The binder covered a patch of the UPF0178 protein PP_5221 where a lysine-rich helix lies beside a loop bearing alanines, a proline and a phenylalanine. Every structure here was modelled rather than measured, so each effect on binding should be read as a prediction.

Target sequence: MRVWIDADACPKAAKDLIVKFALKRKFEVVMVAGQAVAKPAFAIVRLIVVPSGMDAADDYIVEHAVPGELVICSDVPLADRLVKKGVAALDPRGREFDERNMGDRLAARNLFTELREQGQVGGGQAAYGEREKQAFANALDRIIARLSKG

Starting minibinder: MEELMDEIMDKALDAHFAVVDIVGQEPSLSEEEKERILEEALKIVRAAAIRKGLALGVSEEFIKRYRRKLFEFDEEAGKLLEEVLEEEERRRQ

Predicted starting complex, target first:
Amino acid sequence: MRVWIDADACPKAAKDLIVKFALKRKFEVVMVAGQAVAKPAFAIVRLIVVPSGMDAADDYIVEHAVPGELVICSDVPLADRLVKKGVAALDPRGREFDERNMGDRLAARNLFTELREQGQVGGGQAAYGEREKQAFANALDRIIARLSKG
Amino acid sequence: MEELMDEIMDKALDAHFAVVDIVGQEPSLSEEEKERILEEALKIVRAAAIRKGLALGVSEEFIKRYRRKLFEFDEEAGKLLEEVLEEEERRRQ
């Protein structure tokens, strides 16, 4: 079983937690990035560089992740593609994507994008602190346990 | 004993992650040099964690059972654990 990360989009604190979990729960971590980045020197942490083009990392992840694996992502369109092929998708803030909530998530994302383009809201994101780390850790633990059982 | 080793290991991992950040930001290093430095740094951090456990009274037997959390996934890490334990045995004699 593998856990996939878009290394350019995942918060550092979340990446560090995923590696700590991988050492305890014994799963492989695949980091996908648009350019070479330094990674922890563990054999279970692999880096795949997919240069050039917007969405190249996303396309690589969707192509290679299989049912029974997990992708850490905050991009709703990417999560939709993954869930539709049976791959688990988890937001770094601890929210798992599923078919029930995907339509609402996509609609909210599209509305927020439209409002930002009209100047109605800023483009900033919420801070990533201890509450967010704990929520992510709890969700990650639950999902890894579920996927390991079958 | 497991809780003590868990605390030691948690700090050791944070130390390694910090080195990853520092080395990764160094423009004068090639990607090959960065990888080599990080592999050596991890060996040092793992050895330091073992020595700290011994210094705090964690038994050698317990550290051997705990090694899955320190040296998991590859044969090289397992060999490092054995080397550190042998080295500490010689120092005590």

The target's helix presented Lys12, Asp16, Val19, Lys20, Leu23 and Lys24, followed by Lys26, and its loop ran from Val37 to Ile44. The 93-residue binder began by meeting both mainly through its first helix. Each round was compared with the baseline, the best design up to that point.

## Round 1: V20K and F73Y

Val20, in the binder's first helix, rested against the target's Ala38 and Lys39, while Phe73, in a binder loop, touched the target's Ile44. With both substituted, predicted affinity decreased sharply, and the pair was dropped. The variant could not be placed reliably on the target. A new lysine beside the target's Lys39 may have been repelled, but the tyrosine's share of the loss is unknown.

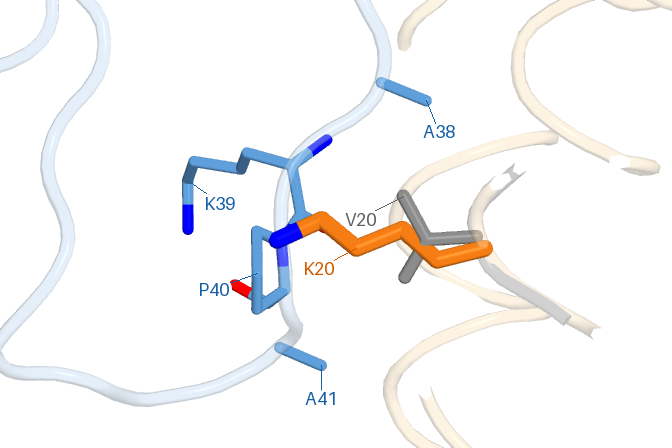
V20K, with the variant laid onto the earlier pose, showing the old side chain in gray, the new one in orange and the target's Ala38, Lys39, Pro40 and Ala41 in blue. Here and below, any dashes link polar atoms that lie close in one sampled model; the discussion ignores those that don't recur across predictions.

## Round 2: G24N, E31K, R46M and F73L

The binder's Gly24 grazed the target's Ala38, Glu31 and Arg46 of its second helix met Ala36 and Phe42 respectively, and Phe73 lay on Ile44. Predicted affinity was essentially unchanged, so the baseline stood.

Asn24 settled against the target's Val37 and Ala38, hydrogen bonding to the Ala38 backbone, and Leu73 turned to Leu23 and Lys26. The binder's Asp74 gained backbone hydrogen bonds with the target's Ala43 and Ile44. Lys31 and Met46 made no lasting contact, so gains and losses may have cancelled.

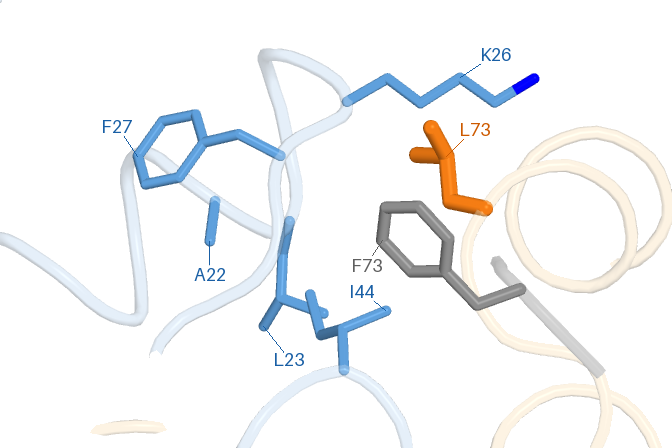
F73L beside the target's Leu23, Lys26, Phe27 and Ile44.

## Round 3: L13M and E39D

Leu13, in the binder's first helix, nestled among the target's Lys20, Leu23 and Phe42, and Glu39, in the second, just reached Ala41. The substitutions brought a large decrease in predicted affinity and were discarded. No dependable pose emerged. Flexible methionine may fill this nonpolar junction less well than branched leucine, although the shorter acid at 39 could also have mattered.

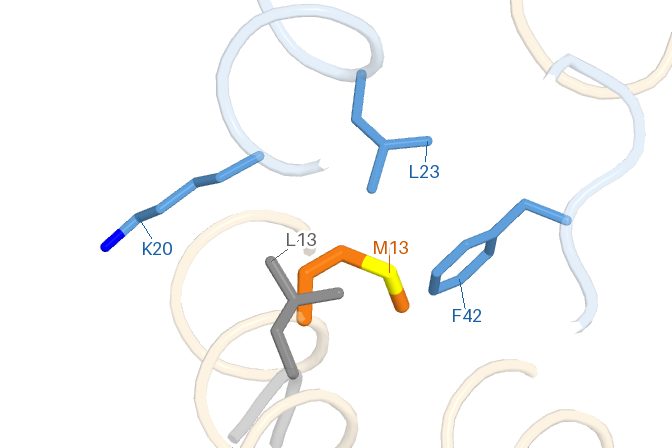
L13M among the target's Lys20, Leu23 and Phe42.

## Round 4: E26N and E76I

Neither the binder's Glu26, in a loop, nor Glu76, in its fourth helix, had a regular partner on the target. Predicted affinity increased greatly, and this design became the baseline.

The new residues made no lasting contact either. Instead the binder's third helix engaged: Lys69 formed a backbone hydrogen bond with the target's Lys26, and Leu70 and Phe71 closed on Leu23. Removing the charges or adding a nonpolar side chain may have changed how the helices sat, but the contacts do not reveal how, or which substitution was responsible.

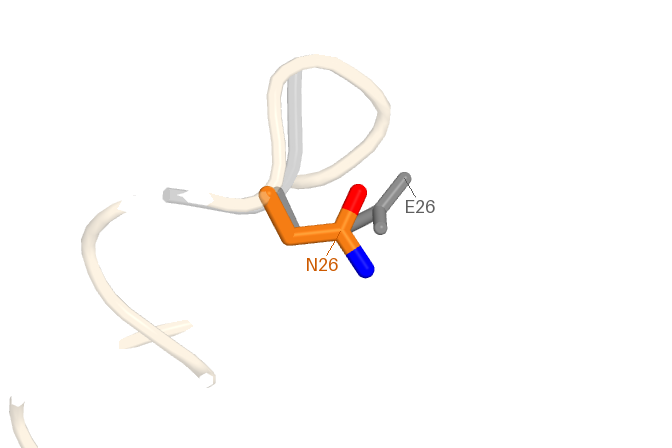
E26N, with no target residue near enough to be drawn.

## Round 5: F17D

Phe17, in the binder's first helix, spanned the target's Asp16, Val19, Lys20 and Pro40. Replacing it alone caused a steep decrease in predicted affinity, and the phenylalanine stayed. The model found no trustworthy arrangement for the complex. Aspartate probably left a gap where the ring had bridged helix and loop, while also bringing negative charge close to the target's Asp16.

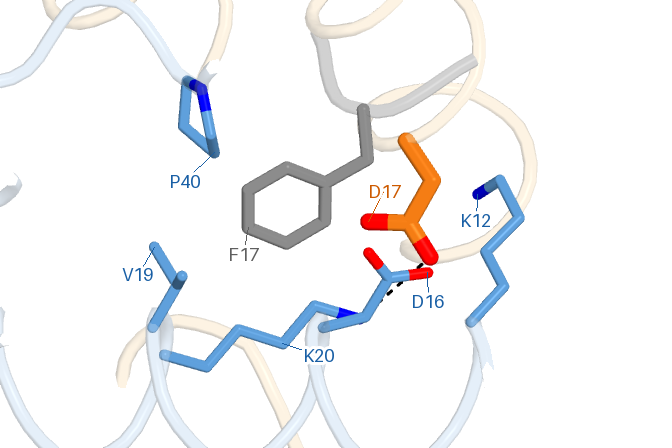
F17D with the target's Lys12, Asp16, Val19, Lys20 and Pro40.

## Round 6: D10W and R46Y

The binder's Asp10, in the first helix, formed a salt bridge with the target's Lys20, and Arg46 brushed Phe42. Predicted affinity decreased, leaving the baseline in place.

Trp10 lay against the target's Lys20 and Phe21, with a backbone hydrogen bond to Lys20, while Tyr46 still only skimmed Phe42. The salt bridge was gone, as were the third helix's links from Lys69 to Lys26, Leu70 to Leu23 and Phe71 to Phe42. The added aromatic surface apparently did not repay those losses.

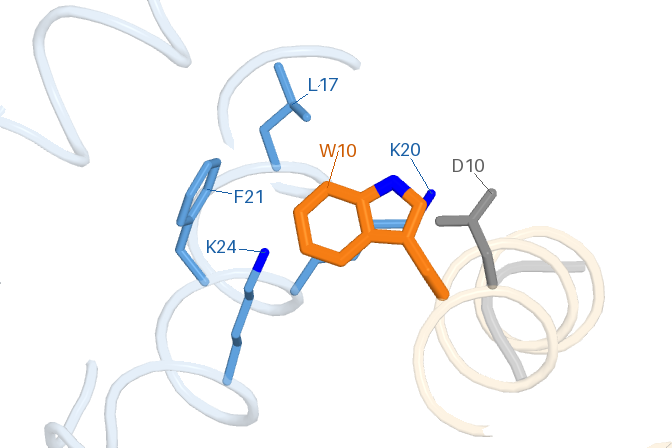
D10W near the target's Leu17, Lys20, Phe21 and Lys24.

## Round 7: E31D, E39L, L70F and A77S

On the binder, Glu31 touched the target's Ala36, Glu39 touched Ala41, Leu70 leaned on Leu23 and Lys24, and Ala77 of the fourth helix grazed Ala43 and Ile44. A large decrease in predicted affinity followed, and none of the substitutions was kept.

Asp31, Leu39 and Phe70 made only glancing contact, and Ser77 none that persisted. The binder's Phe71 also left the target's Leu23 and Phe42. A rigid ring at 70 may have unsettled the third helix, though that substitution was not tested alone.

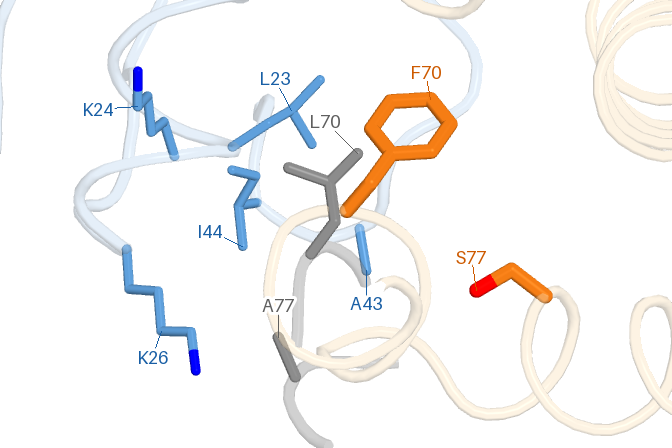
L70F and A77S with the target's Leu23, Lys24, Lys26, Ala43 and Ile44.

## Round 8: K69N

Lys69, in the binder's third helix, held the target's Lys26 through a backbone hydrogen bond. With asparagine there, predicted affinity decreased, so lysine was retained.

The pose shifted, leaving Asn69 loosely near the target's Lys20, Leu23, Lys24 and Phe42. The binder's Leu70 moved from Leu23 to Phe42, and Phe71 lost both. Asparagine favors helices less than lysine does, which may have altered this segment's placement.

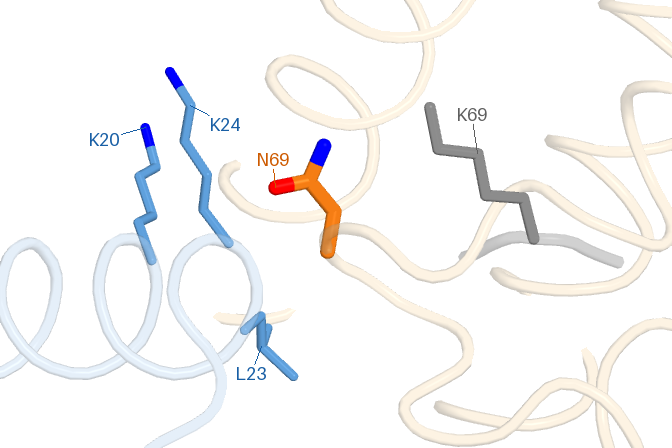
K69N, with the old binder laid onto the new pose, near the target's Lys20, Leu23 and Lys24.

## Round 9: G24N

Gly24, at the end of the binder's first helix, had only a faint contact with the target's Ala38. This time substituted alone, it gave an increase in predicted affinity, and the variant took over as the baseline.

As in round 2, Asn24 fitted against the target's Val37 and Ala38 and hydrogen bonded to the Ala38 backbone. The binder's His16 picked up Ala41 and its Lys34 picked up Ala38, although Asp14 came close to the like-charged Asp16. A small neutral amide seems well suited to the loop's exposed backbone. In round 2, the accompanying substitutions or the different baseline may have hidden the benefit.

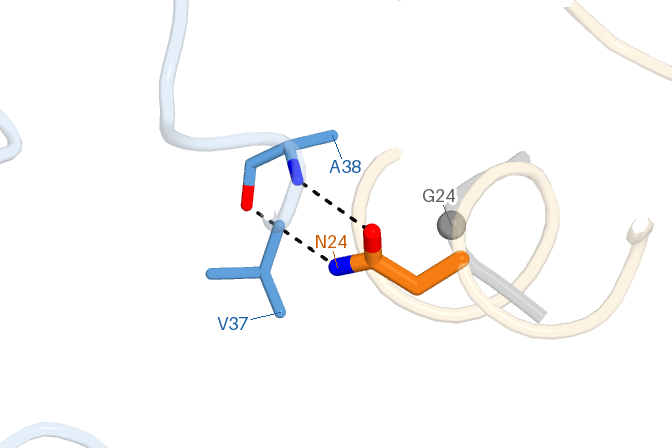
G24N against the target's Val37 and Ala38.

## Round 10: H16Y, N24E, F73R and E89R

The binder's His16 lay on the target's Pro40 and Ala41, Asn24 lay on Val37 and Ala38, and each hydrogen bonded to the loop backbone. Phe73 now touched Lys26, Phe27 and Ile44, whereas Glu89 of the fourth helix had no partner. Predicted affinity decreased substantially, and the set was rejected.

Tyr16 and Glu24 preserved the hydrogen bonds, and Arg89 stayed clear of the target. Arg73 gave up the ring's contacts and merely brushed Ala43. That was the most visible loss, but it cannot be singled out as the cause.

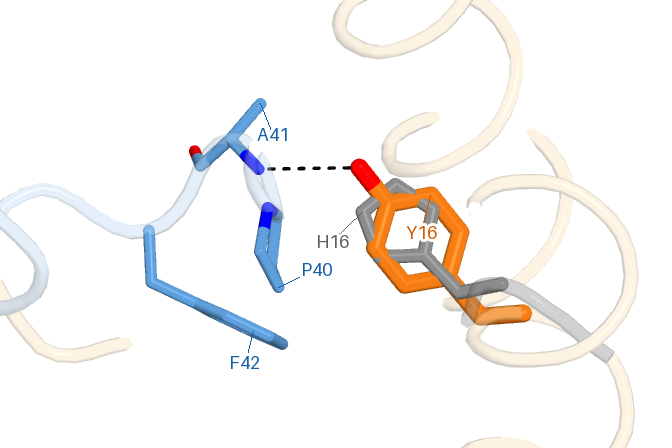
H16Y beside the target's Pro40, Ala41 and Phe42.

## Round 11: V20L, E31Q, K34R and L70E

The binder's Val20 sat along the target's Ala38, Lys39 and Pro40, Glu31 met Ala36, Lys34 met Ala38, and Leu70 covered Leu23 and Lys24. The result was a marked decrease in predicted affinity, and the baseline held.

Leu20 and Arg34 kept their predecessors' partners, and Gln31 added a hydrogen bond to the Val37 backbone. Glu70, however, hardly reached Leu23 and Lys26, and the binder's Phe71 lost Phe42. A carboxylate is a poor cover for leucine, making position 70 a plausible culprit.

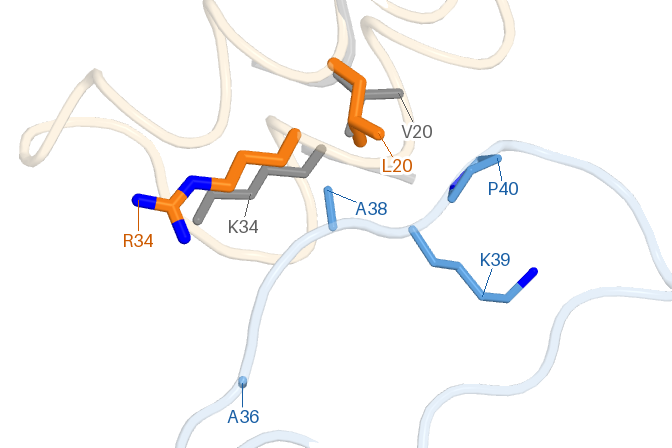
V20L and K34R with the target's Ala36, Ala38, Lys39 and Pro40.

## Round 12: L70Q and F73A

The binder's Leu70 rested on the target's Leu23 and Lys24, and Phe73 on Lys26, Phe27 and Ile44. Predicted affinity decreased heavily, so both residues stayed.

Gln70 and Ala73 retained only slight contact, and the binder's Phe71 slipped off Leu23. Losing so much nonpolar surface probably loosened this edge of the interface. Every replacement of Leu70 accompanied a large loss, though always alongside other substitutions.

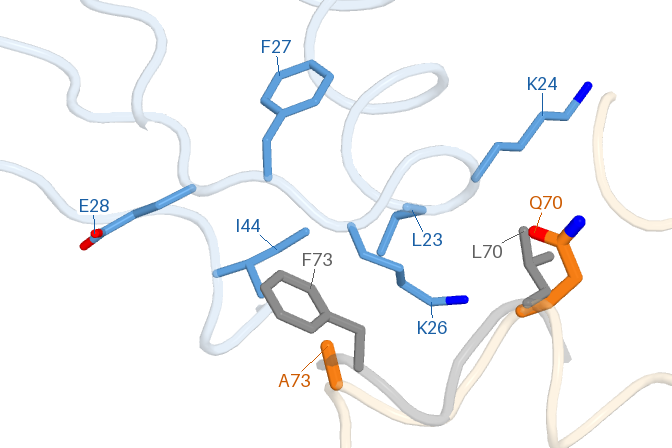
F73A and L70Q with the target's Leu23, Lys24, Lys26, Phe27 and Ile44.

## Round 13: F73K

Here the binder's Phe73, lying against the target's Lys26, Phe27 and Ile44, was the only residue substituted. The decrease in predicted affinity was large, and the variant was set aside.

Lys73 found no stable partner. The binder's Leu70 lost Lys24 and its Asn24 lost Val37, despite some new contacts with Lys20 and Phe42. In this baseline, the ring appears to have steadied the interface beyond its immediate neighbors.

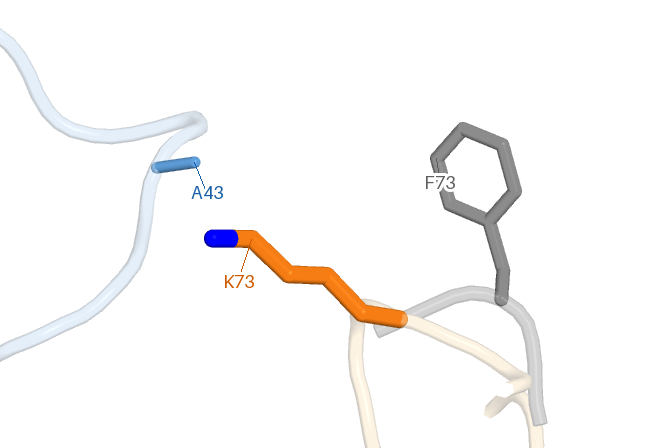
F73K, with the old binder laid onto the new pose, near the target's Ala43.

## Round 14: F73H and A77Q

These substitutions replaced the binder's Phe73, on the target's Lys26, Phe27 and Ile44, and Ala77, which lightly touched Ala43 and Ile44. Predicted affinity again decreased sharply, and neither was carried forward.

His73 and Gln77 both failed to hold any contact. The binder's Leu70 lost Lys24, and Phe71 lost Leu23 and Phe42. A smaller, more polar ring may have been an inadequate stand-in here, or glutamine may have been too bulky at 77.

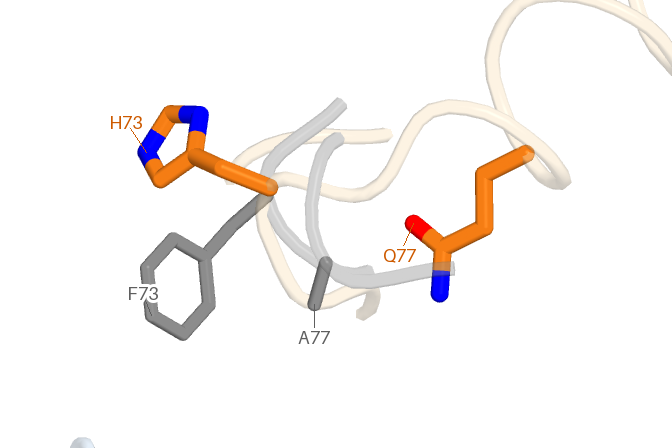
F73H and A77Q, with the old binder laid onto the new pose and no target residue near enough to be drawn.

## Round 15: K34A, R46M, R67Y and F73K

The binder's Lys34 touched the target's Ala38, and Phe73 touched Lys26, Phe27 and Ile44. Arg46 and the third helix's Arg67 had no consistent contact. Together the substitutions increased predicted affinity, making this the new baseline.

Ala34, Met46 and Tyr67 formed no lasting contacts, but Lys73 now lay against the target's Lys26. The binder's Asp10 moved its salt bridge from Lys20 to Lys24 while still touching and hydrogen bonding to Lys20, and Leu13 lost Leu23. Since F73K alone had been so costly, its companions evidently changed the setting. Removing positive charges may have helped against this lysine-rich surface, but the contacts do not settle the matter.

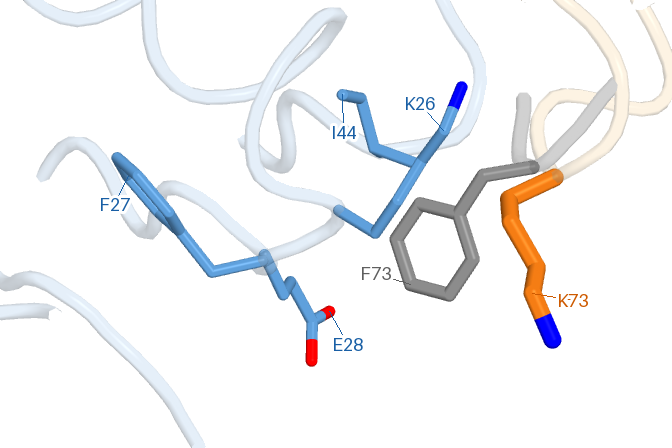
F73K with the target's Lys26, Phe27, Glu28 and Ile44.

## Round 16: D6G and D21E

In the binder's first helix, Asp6 grazed the target's Lys24, and Asp21 touched and formed a salt bridge with Lys12. Predicted affinity held about level, and the baseline was kept.

Gly6 remained marginally near Lys24, while Glu21 touched Lys12 without the salt bridge. The binder's Leu13 also lost Lys20. Exposed ion pairs compete with water, which may explain why losing this one cost so little.

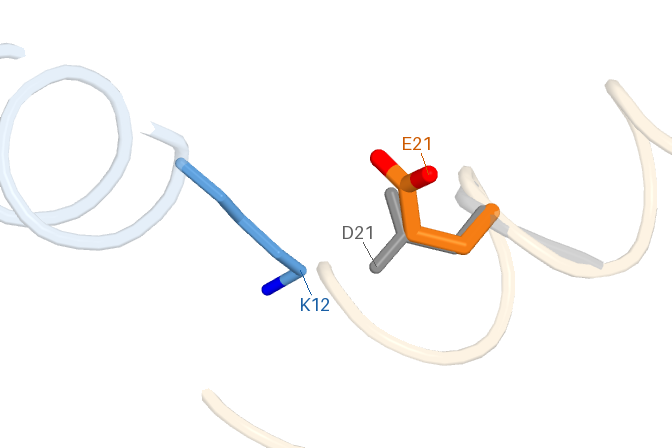
D21E beside the target's Lys12.

## The resulting design

The best design came from round 15 and carried G24N, E26N, K34A, R46M, R67Y, F73K and E76I. Its predicted affinity was far above that of the start, and its interface was modelled with confidence.

Final sequence: MEELMDEIMDKALDAHFAVVDIVNQNPSLSEEEAERILEEALKIVMAAAIRKGLALGVSEEFIKRYYRKLFEKDEIAGKLLEEVLEEEERRRQ

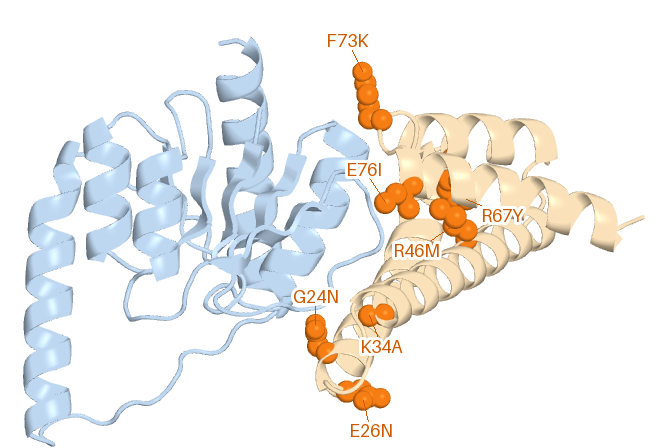
The whole final complex, with the target in pale blue, the binder in pale orange and the side chains that differ from the start as orange spheres.

## What the target wants

The predictions favored a first helix bridging the target's helix and loop, with a large nonpolar ring at binder position 17, flanked by Leu13 and Val20. Polar groups suited the loop backbone: Asn24 at the target's Ala38, His16 at Ala41, and Asp74 at Ala43 and Ile44. The binder's Asp10, Asp14 and Asp21 paired with the target's Lys24, Lys20 and Lys12, although the last pairing appeared dispensable.

On the third helix, the models favored Lys69 by the target's Lys26, with nonpolar Leu70 and Phe71 over Leu23. They argued against aspartate at 17 and asparagine at 69 and, less directly, against lysine at 20 and polar or aromatic replacements at 70. Position 73 depended on context, so replacing its phenylalanine in isolation looked risky. Residues with no lasting target contact also deserved attention, since the largest predicted gain came from substituting Glu26 and Glu76 together.